Researcher: The target is a bacterial DUF2750 domain-containing protein.

Target sequence: MGISSAHATAFYSEVAASKVIWTIRDAAGFPAPKSTSSGRAIPFWSSESRATLVVKNVSAYFGFKIVAISLDEFFARWIPGLENDGLLAGLNWSGERATGYDVLPGDLSRNLEAACHR

Starting binder: MPERIELTPEERARFEALVERLERIPPSEARAILESMSPEELRKLRYYMFIKSKGSPEDEEDFEMAQPPQ

The predicted pose of the binder on its target:
């Protein structure tokens, strides 16, 4: 079983409980690095501590601000925005290179809704 | 949508020196330096930092900073 899959599974349960999603930004915007040969992804974390660990330990993410997004705002603005821009969502990226499981926004929305109705 | 970023040799040297400095100073001071940069310069610095951390220059055009959703 892959570590990225475990982190992605934790994303859904943790967000369903907290109703908060975390991301990072600076004055230039939100990082959207290449995640696969097919596209770019914006990272999201299910807890502030997960995002903090990445900002502290991964040099490419040094100095980003950690921001909270309510789950309602995530569904209302972020899911449609990612779809419109053709971006994936990275879930709980971790490790020295800040990598992990990336999902289509539609799949993410569906999985979050399912997790919230358990 | 993403604008290609190309760094001149002078820009690369400047960003290399800047990153080395940012790594040596307290995080709050480093953040203040980053916050003082124009968004255009910061996009270039982030591109440089991303390429450096990945060790893979082949997909330079695939990195970009995204804007908040409307």
């Amino acid at each position: 079983m892959g570590i990225s899959s475990a982190h992605a599974t934790a994303f859904y349960s943790e967000v369903a409980a907290s109703k908060v999603i975390w991301t990072i930004r600076d004055a230039a915007g939100f990082p959207a690095p290449k995640s696969t040969s097919s596209g770019r992804a914006i990272p999201f974390w299910s807890s502030e501590s997960r995002a903090t660990l990445v900002v502290k330990n991964v040099s490419a993410y040094f100095g980003f601000k950690i921001v909270a997004i309510s789950l309602d705002e995530f569904f209302a603005r972020w899911i449609p925005g990612l779809e419109n821009d053709g971006l994936l969502a990275g879930l709980n990226w971790s490790g020295e290179r800040a990598t992990g499981y990336d999902v289509l926004p539609g799949d993410l929305s569906r999985n979050l809704e399912a997790a919230c109705h358990r | 949508m993403p604008e290609r970023i190309e760094l001149t040799p002078e820009e690369r040297a400047r960003f290399e020196a800047l990153v080395e400095r940012l790594e040596r100073i307290p995080p709050s001071e480093a953040r203040a330096i980053l916050e003082s940069m124009s968004p255009e310069e910061l996009r270039k610095l982030r591109y440089y930092m991303f390429i450096k951390s990945k060790g893979s220059p082949e997909d330079e055009e695939d990195f970009e900073m995204a804007q908040p959703p409307q």

Modeller: The structures here are computed rather than measured, so every effect on binding is a prediction.

Researcher: If we make Leu34His, Leu42Val and Lys54Glu in the binder, do we lose affinity?

Modeller: Yes, predicted affinity falls, so the starting binder remains the working design. Its Leu34 rests against target Phe62, its Leu42 against target Asp26, Ala27 and Ala28, and its Lys54 makes a backbone hydrogen bond to target Arg97. The variant cannot be placed reliably, so poorer hydrophobic packing is only a possible explanation.

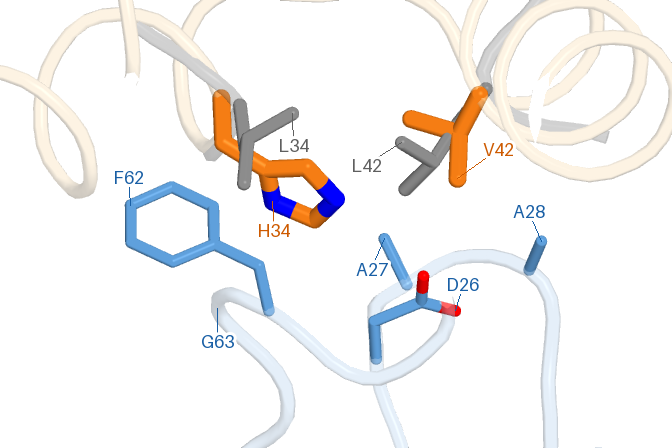
Leu34His and Leu42Val laid onto the earlier pose, with old side chains gray, new ones orange, and target Asp26, Ala27, Ala28, Phe62 and Gly63 blue. Only one of the repeated predictions is pictured each time, with dashes for its possible hydrogen bonds; the text goes by what most predictions agree on, which may be fewer bonds.

Researcher: How do Pro27Arg, Glu61Asp and Gln67Ser alter the interaction?

Modeller: The predicted interaction is enhanced, and all three carry forward. Binder Arg27 lies against target Phe62, which proline only grazes, and binder Asp61 gains a backbone hydrogen bond to target Arg40. These gains may outweigh the hydrogen bonds lost between binder Gln67 and target Ala28, and between binder Ser53 and target Arg97.

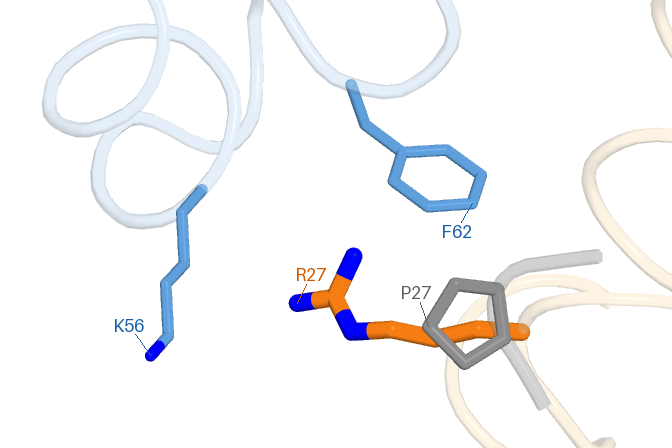
Pro27Arg with target Lys56 and Phe62.

Researcher: Would Arg31Glu and Asp62Ala be worth keeping for binding?

Modeller: Yes, modelled binding improves, so both stay. Binder Ala62 keeps the backbone hydrogen bond with target Lys34 but gives up aspartate's packing there. Binder position 31 still only brushes target Phe62, and binder Arg46 loses a hydrogen bond to the backbone of target Ala60. These contacts don't explain the gain.

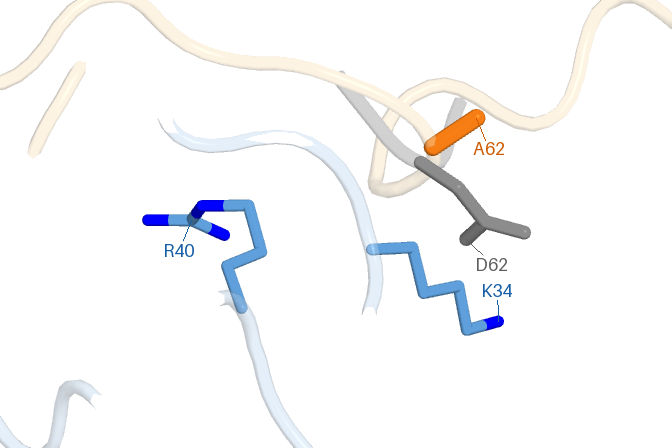
Asp62Ala with target Lys34 and Arg40.

Researcher: Do Arg27Ala, Leu34Phe and Glu64Met cost us affinity?

Modeller: Yes, computed affinity falls, and we drop them. Binder Phe34 reaches target Gly63 as well as Phe62, but binder positions 27 and 30 lose their hold on that ring. Binder Met64 preserves glutamate's contacts with target Ala32 and Arg40. Uncovering target Phe62 is a plausible cause, though no mutation is isolated.

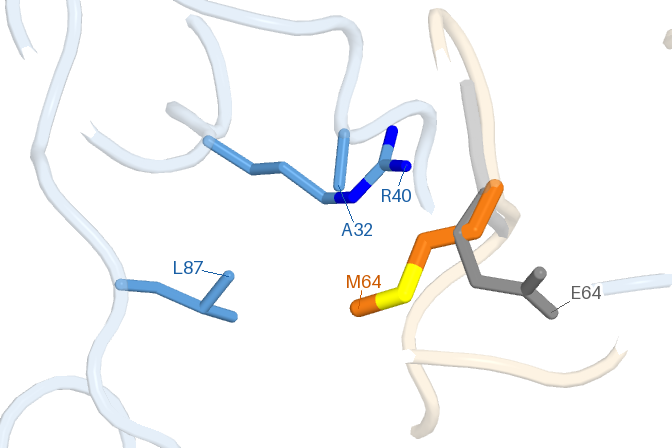
Glu64Met with target Ala32, Arg40 and Leu87.

Researcher: What does Phe50Tyr do to the interaction?

Modeller: It enhances the predicted interaction and joins the working design. Either ring, projecting from the binder's third helix, sits against target Pro33, and aromatic faces generally suit proline. The gain belongs to this mutation alone, but the unchanged contact doesn't reveal why the hydroxyl helps.

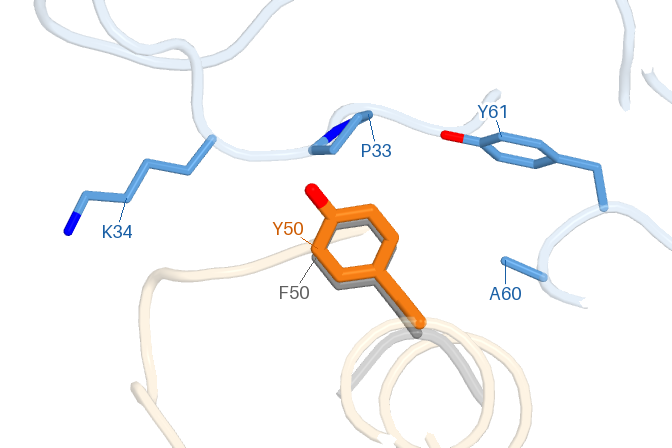
Phe50Tyr with target Pro33, Lys34, Ala60 and Tyr61.

Researcher: If we adopt Met65Asn, is it worth keeping?

Modeller: No, predicted binding declines sharply, so methionine stays. From the binder's strand, it nestles among target Ala28, Gly29, Phe30, Pro31 and Phe64. With asparagine, no dependable binding arrangement emerges. A short polar amide probably cannot replace a long, flexible side chain in this largely nonpolar site.

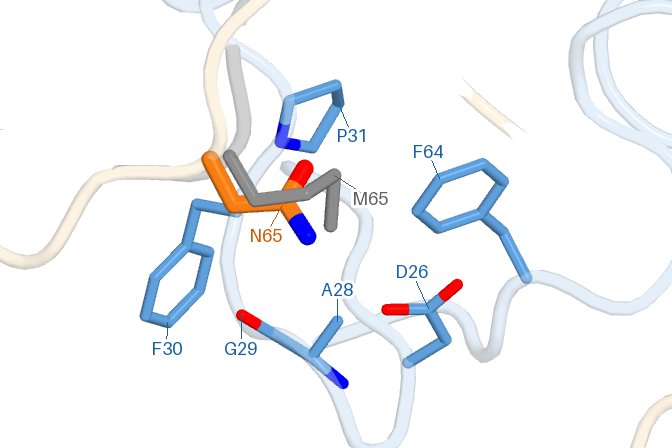
Met65Asn with target Asp26, Ala28, Gly29, Phe30, Pro31 and Phe64.

Researcher: If we make Leu42Phe, Tyr50Trp and Ala62Leu, do we lose affinity?

Modeller: Yes, expected affinity falls steeply, and none is kept. In the working design, these positions meet target Ala27, Pro33 and the Lys34 backbone, respectively. Every replacement is bulkier, which suggests crowding, but the variant's placement is too uncertain to locate a clash.

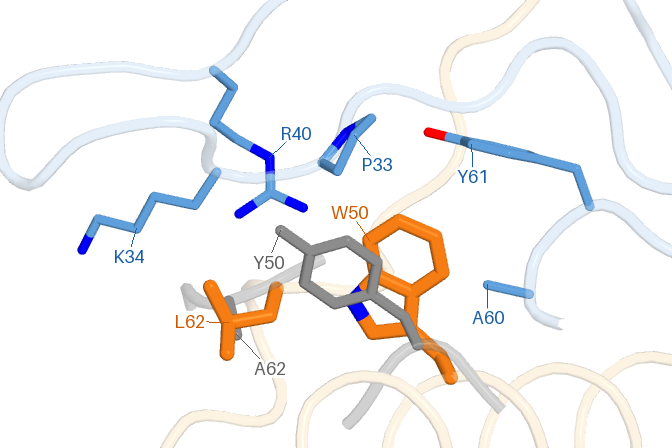
Tyr50Trp and Ala62Leu with target Pro33, Lys34, Arg40, Ala60 and Tyr61.

Researcher: How does Glu35Ile alter the interaction?

Modeller: The modelled interaction is diminished, so we retain glutamate. On the binder's second helix, it lightly touches target Lys65, whereas isoleucine makes no lasting contact. Losing an attraction between opposite charges may explain the decline, even though binder Met49 gains contact with target Ala60.

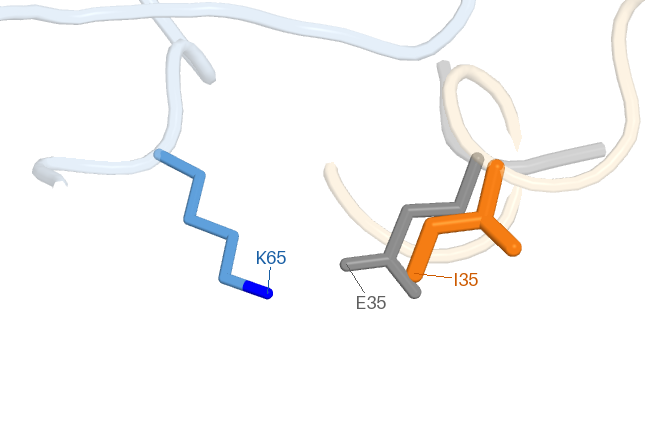
Glu35Ile with target Lys65.

Researcher: Would Met1Gly and Lys54Val be worth adopting?

Modeller: Yes, predicted binding improves, and both carry forward. Binder Val54, on the third helix, settles against target Arg97, which lysine only skims. Valine may suit arginine's hydrocarbon stem while removing a nearby positive charge. Binder Gln70 loses its backbone hydrogen bond to target Arg77. Binder position 1 has no stable contact either way, but its contribution cannot be excluded.

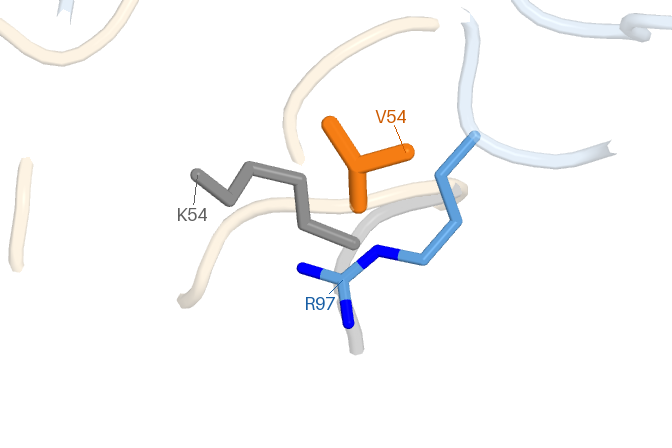
Lys54Val with target Arg97.

Researcher: Do we lose affinity with Leu34His, Tyr50Ile and Pro69Val?

Modeller: Yes, computed affinity falls a long way, so the working design stands. Its Leu34 covers target Phe62, its Tyr50 meets target Pro33, and its Pro69 leans on target Arg77 and Trp78. Disturbing these separate patches together may be too much, but there is no trustworthy model of the new contacts.

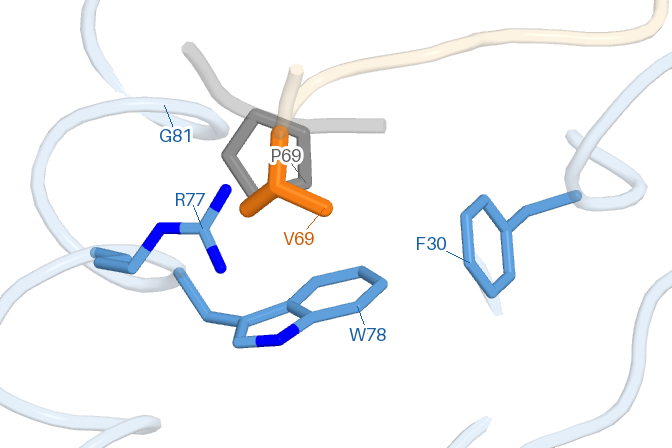
Pro69Val with target Phe30, Arg77, Trp78 and Gly81.

Researcher: How does Met65Asn affect the interaction in the current working design?

Modeller: The predicted interaction is again greatly diminished, and we keep methionine. It still fits between target Phe64 and the stretch from Ala28 to Pro31, while the asparagine variant again has no reliable placement. The mutations adopted in between don't compensate.

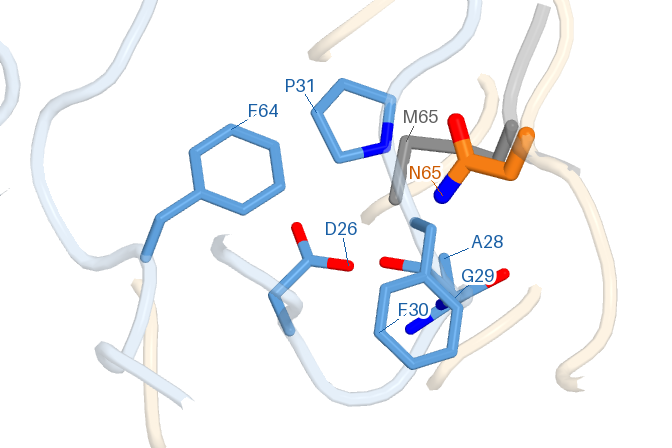
Met65Asn with target Asp26, Ala28 through Pro31, and Phe64.

Researcher: Would Leu42Gly and Asp61Trp be worth keeping?

Modeller: No, modelled binding declines severely, and both are discarded. Binder Leu42 touches target Ala27, and binder Asp61 makes a backbone hydrogen bond to target Arg40. Glycine removes a side chain and may loosen the third helix, while tryptophan replaces a small acid with a bulky ring. Either could matter, since the variant's position on the target is unresolved.

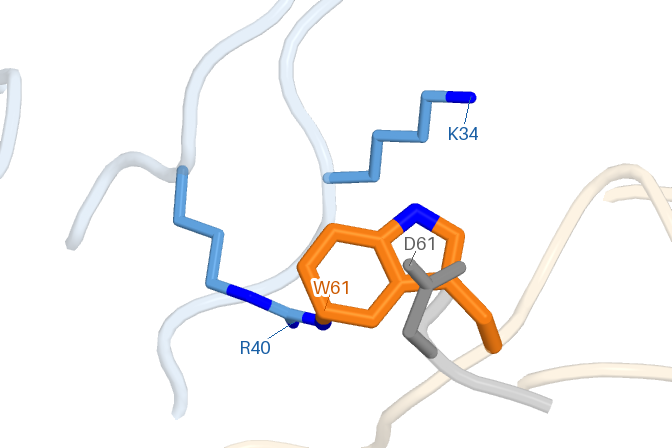
Asp61Trp with target Lys34 and Arg40.

Researcher: If we make Arg27Leu, Asp61Gln and Glu64Arg, do we lose affinity?

Modeller: Yes, predicted affinity falls sharply, so none stays. Binder Leu27 still meets target Phe62, and the backbone hydrogen bonds at binder positions 61 and 64 survive. However, binder Glu64's salt bridge with target Arg40 gives way to two positive charges close together, and the acid at 61 disappears too. Repulsion is a likely contributor, despite extra packing by binder Leu42 and Tyr50.

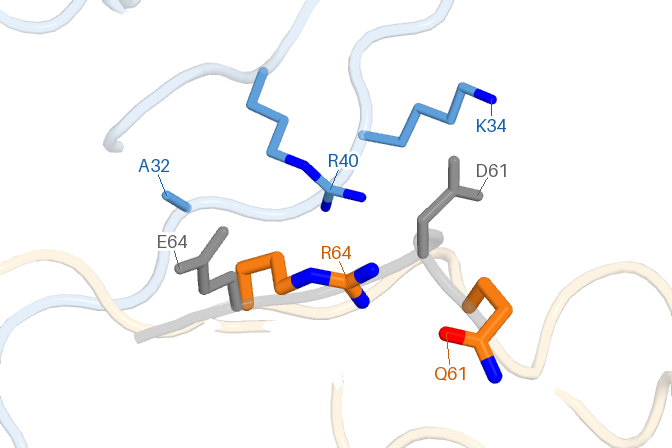
Glu64Arg and Asp61Gln with target Ala32, Lys34 and Arg40.

Researcher: What do Pro39Val, Leu45Ala and Glu60Pro do to the interaction?

Modeller: The computed interaction is enhanced, and all three enter the working design. Binder Val39 rests on target Ala28, which proline scarcely reaches. Binder Leu42 adds contacts with target Asp26 and Ala28, as does binder Glu31 with target Phe62. Closer seating of these helices may explain the gain. Binder positions 45 and 60 have no persistent contact before or after, but could act through the fold.

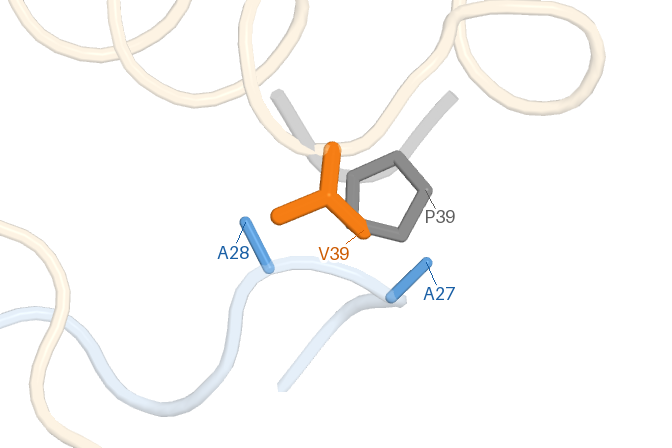
Pro39Val with target Ala27 and Ala28.

Researcher: Are Pro26Ser, Ala30Met and Met65Asn worth adopting?

Modeller: No, predicted binding declines, so we leave them out. Of methionine's partners, binder Asn65 retains only target Ala28. Binder Met30 touches target Phe62 as alanine does, but binder Arg27, Glu31 and Leu34 all lose that ring, perhaps held off by their larger neighbour. Binder position 26 has no stable contact in either form.

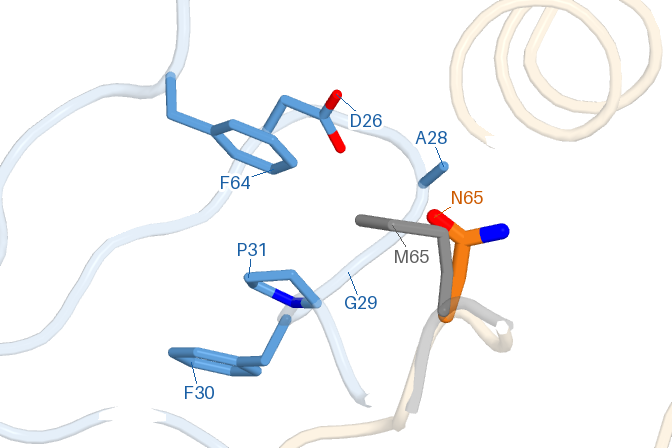
Met65Asn with target Asp26, Ala28, Gly29, Phe30, Pro31 and Phe64.

Researcher: Do Ile5Thr and Met65Trp cost us affinity?

Modeller: Yes, expected affinity falls greatly, and neither is kept. Binder Trp65 gains a hydrogen bond to target Asp26 but loses target Pro31 and Phe64. Binder Glu64's salt bridge to target Arg40 also goes, along with some packing by binder Glu31 and Leu42. Binder position 5 stays off the interface, so a poor fit of the rigid ring is the likelier cause.

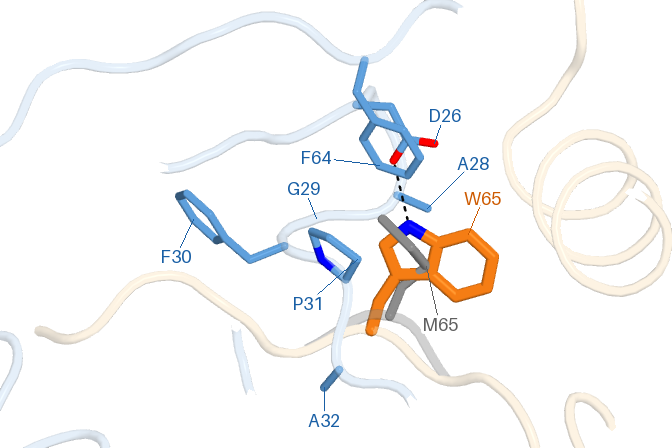
Met65Trp with target Asp26, Ala28 through Ala32, and Phe64.

Researcher: How do Ala13Glu and Phe15Leu alter the interaction?

Modeller: They leave the predicted interaction about the same and are not carried forward. Both lie in the binder's first helix, and neither position engages the target before or after. Binder Ser53 loses its packing against target Ser59 without evident cost.

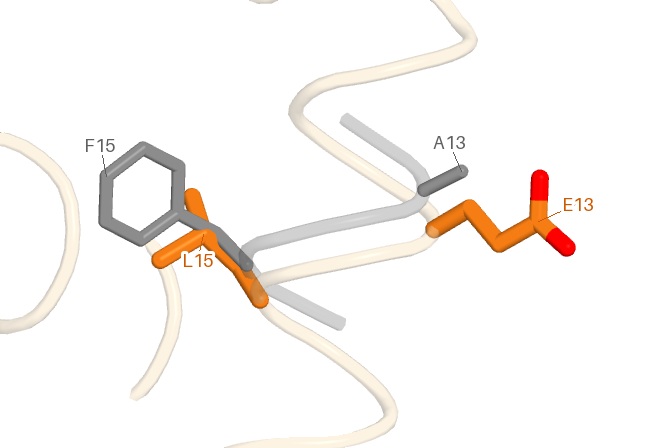
Ala13Glu and Phe15Leu, with no target residue near enough to draw.

Researcher: Which design comes out best overall?

Modeller: The working design, carrying Met1Gly, Pro27Arg, Arg31Glu, Pro39Val, Leu45Ala, Phe50Tyr, Lys54Val, Glu60Pro, Glu61Asp, Asp62Ala and Gln67Ser. It is predicted to bind far better than the start, with a confidently modelled interface.

Final binder: GPERIELTPEERARFEALVERLERIPRSEAEAILESMSVEELRKARYYMYIKSVGSPEDPDAFEMASPPQ

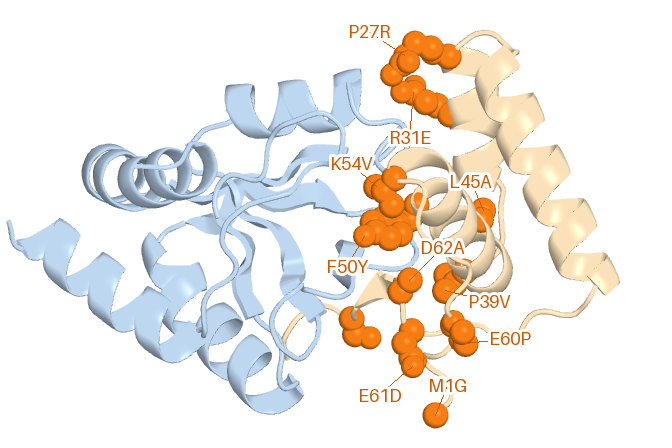
The whole final complex, with the target pale blue, the binder pale orange and side chains that differ from the start as orange spheres.

Researcher: What does this target want from a binder?

Modeller: The predictions favor a binder whose backbone at positions 62, 64 and 66 pairs with target Lys34, Ala32 and Phe30, with a flexible, nonpolar methionine at 65 reaching target Pro31 and Phe64. Single mutations support that methionine, tyrosine at binder position 50 against target Pro33, and glutamate at 35 near target Lys65.

Other preferences are less certain because they come from grouped mutations. They include acids at binder positions 61 and 64 facing target Arg40, and moderately sized hydrophobic residues at 39 and 42 along the target's Asp26 to Ala28 loop, and at 54 against target Arg97. Binder Arg27, Glu31, Leu34 and a small Ala30 surround target Phe62. The final model also retains binder Arg46's salt bridge to target Asp26 and binder Pro69 against target Arg77 and Trp78, though neither is varied alone.

The predictions argue against asparagine or tryptophan at binder position 65, positive charge beside target Arg40, enlarging several interface residues at once, and uncovering target Phe62.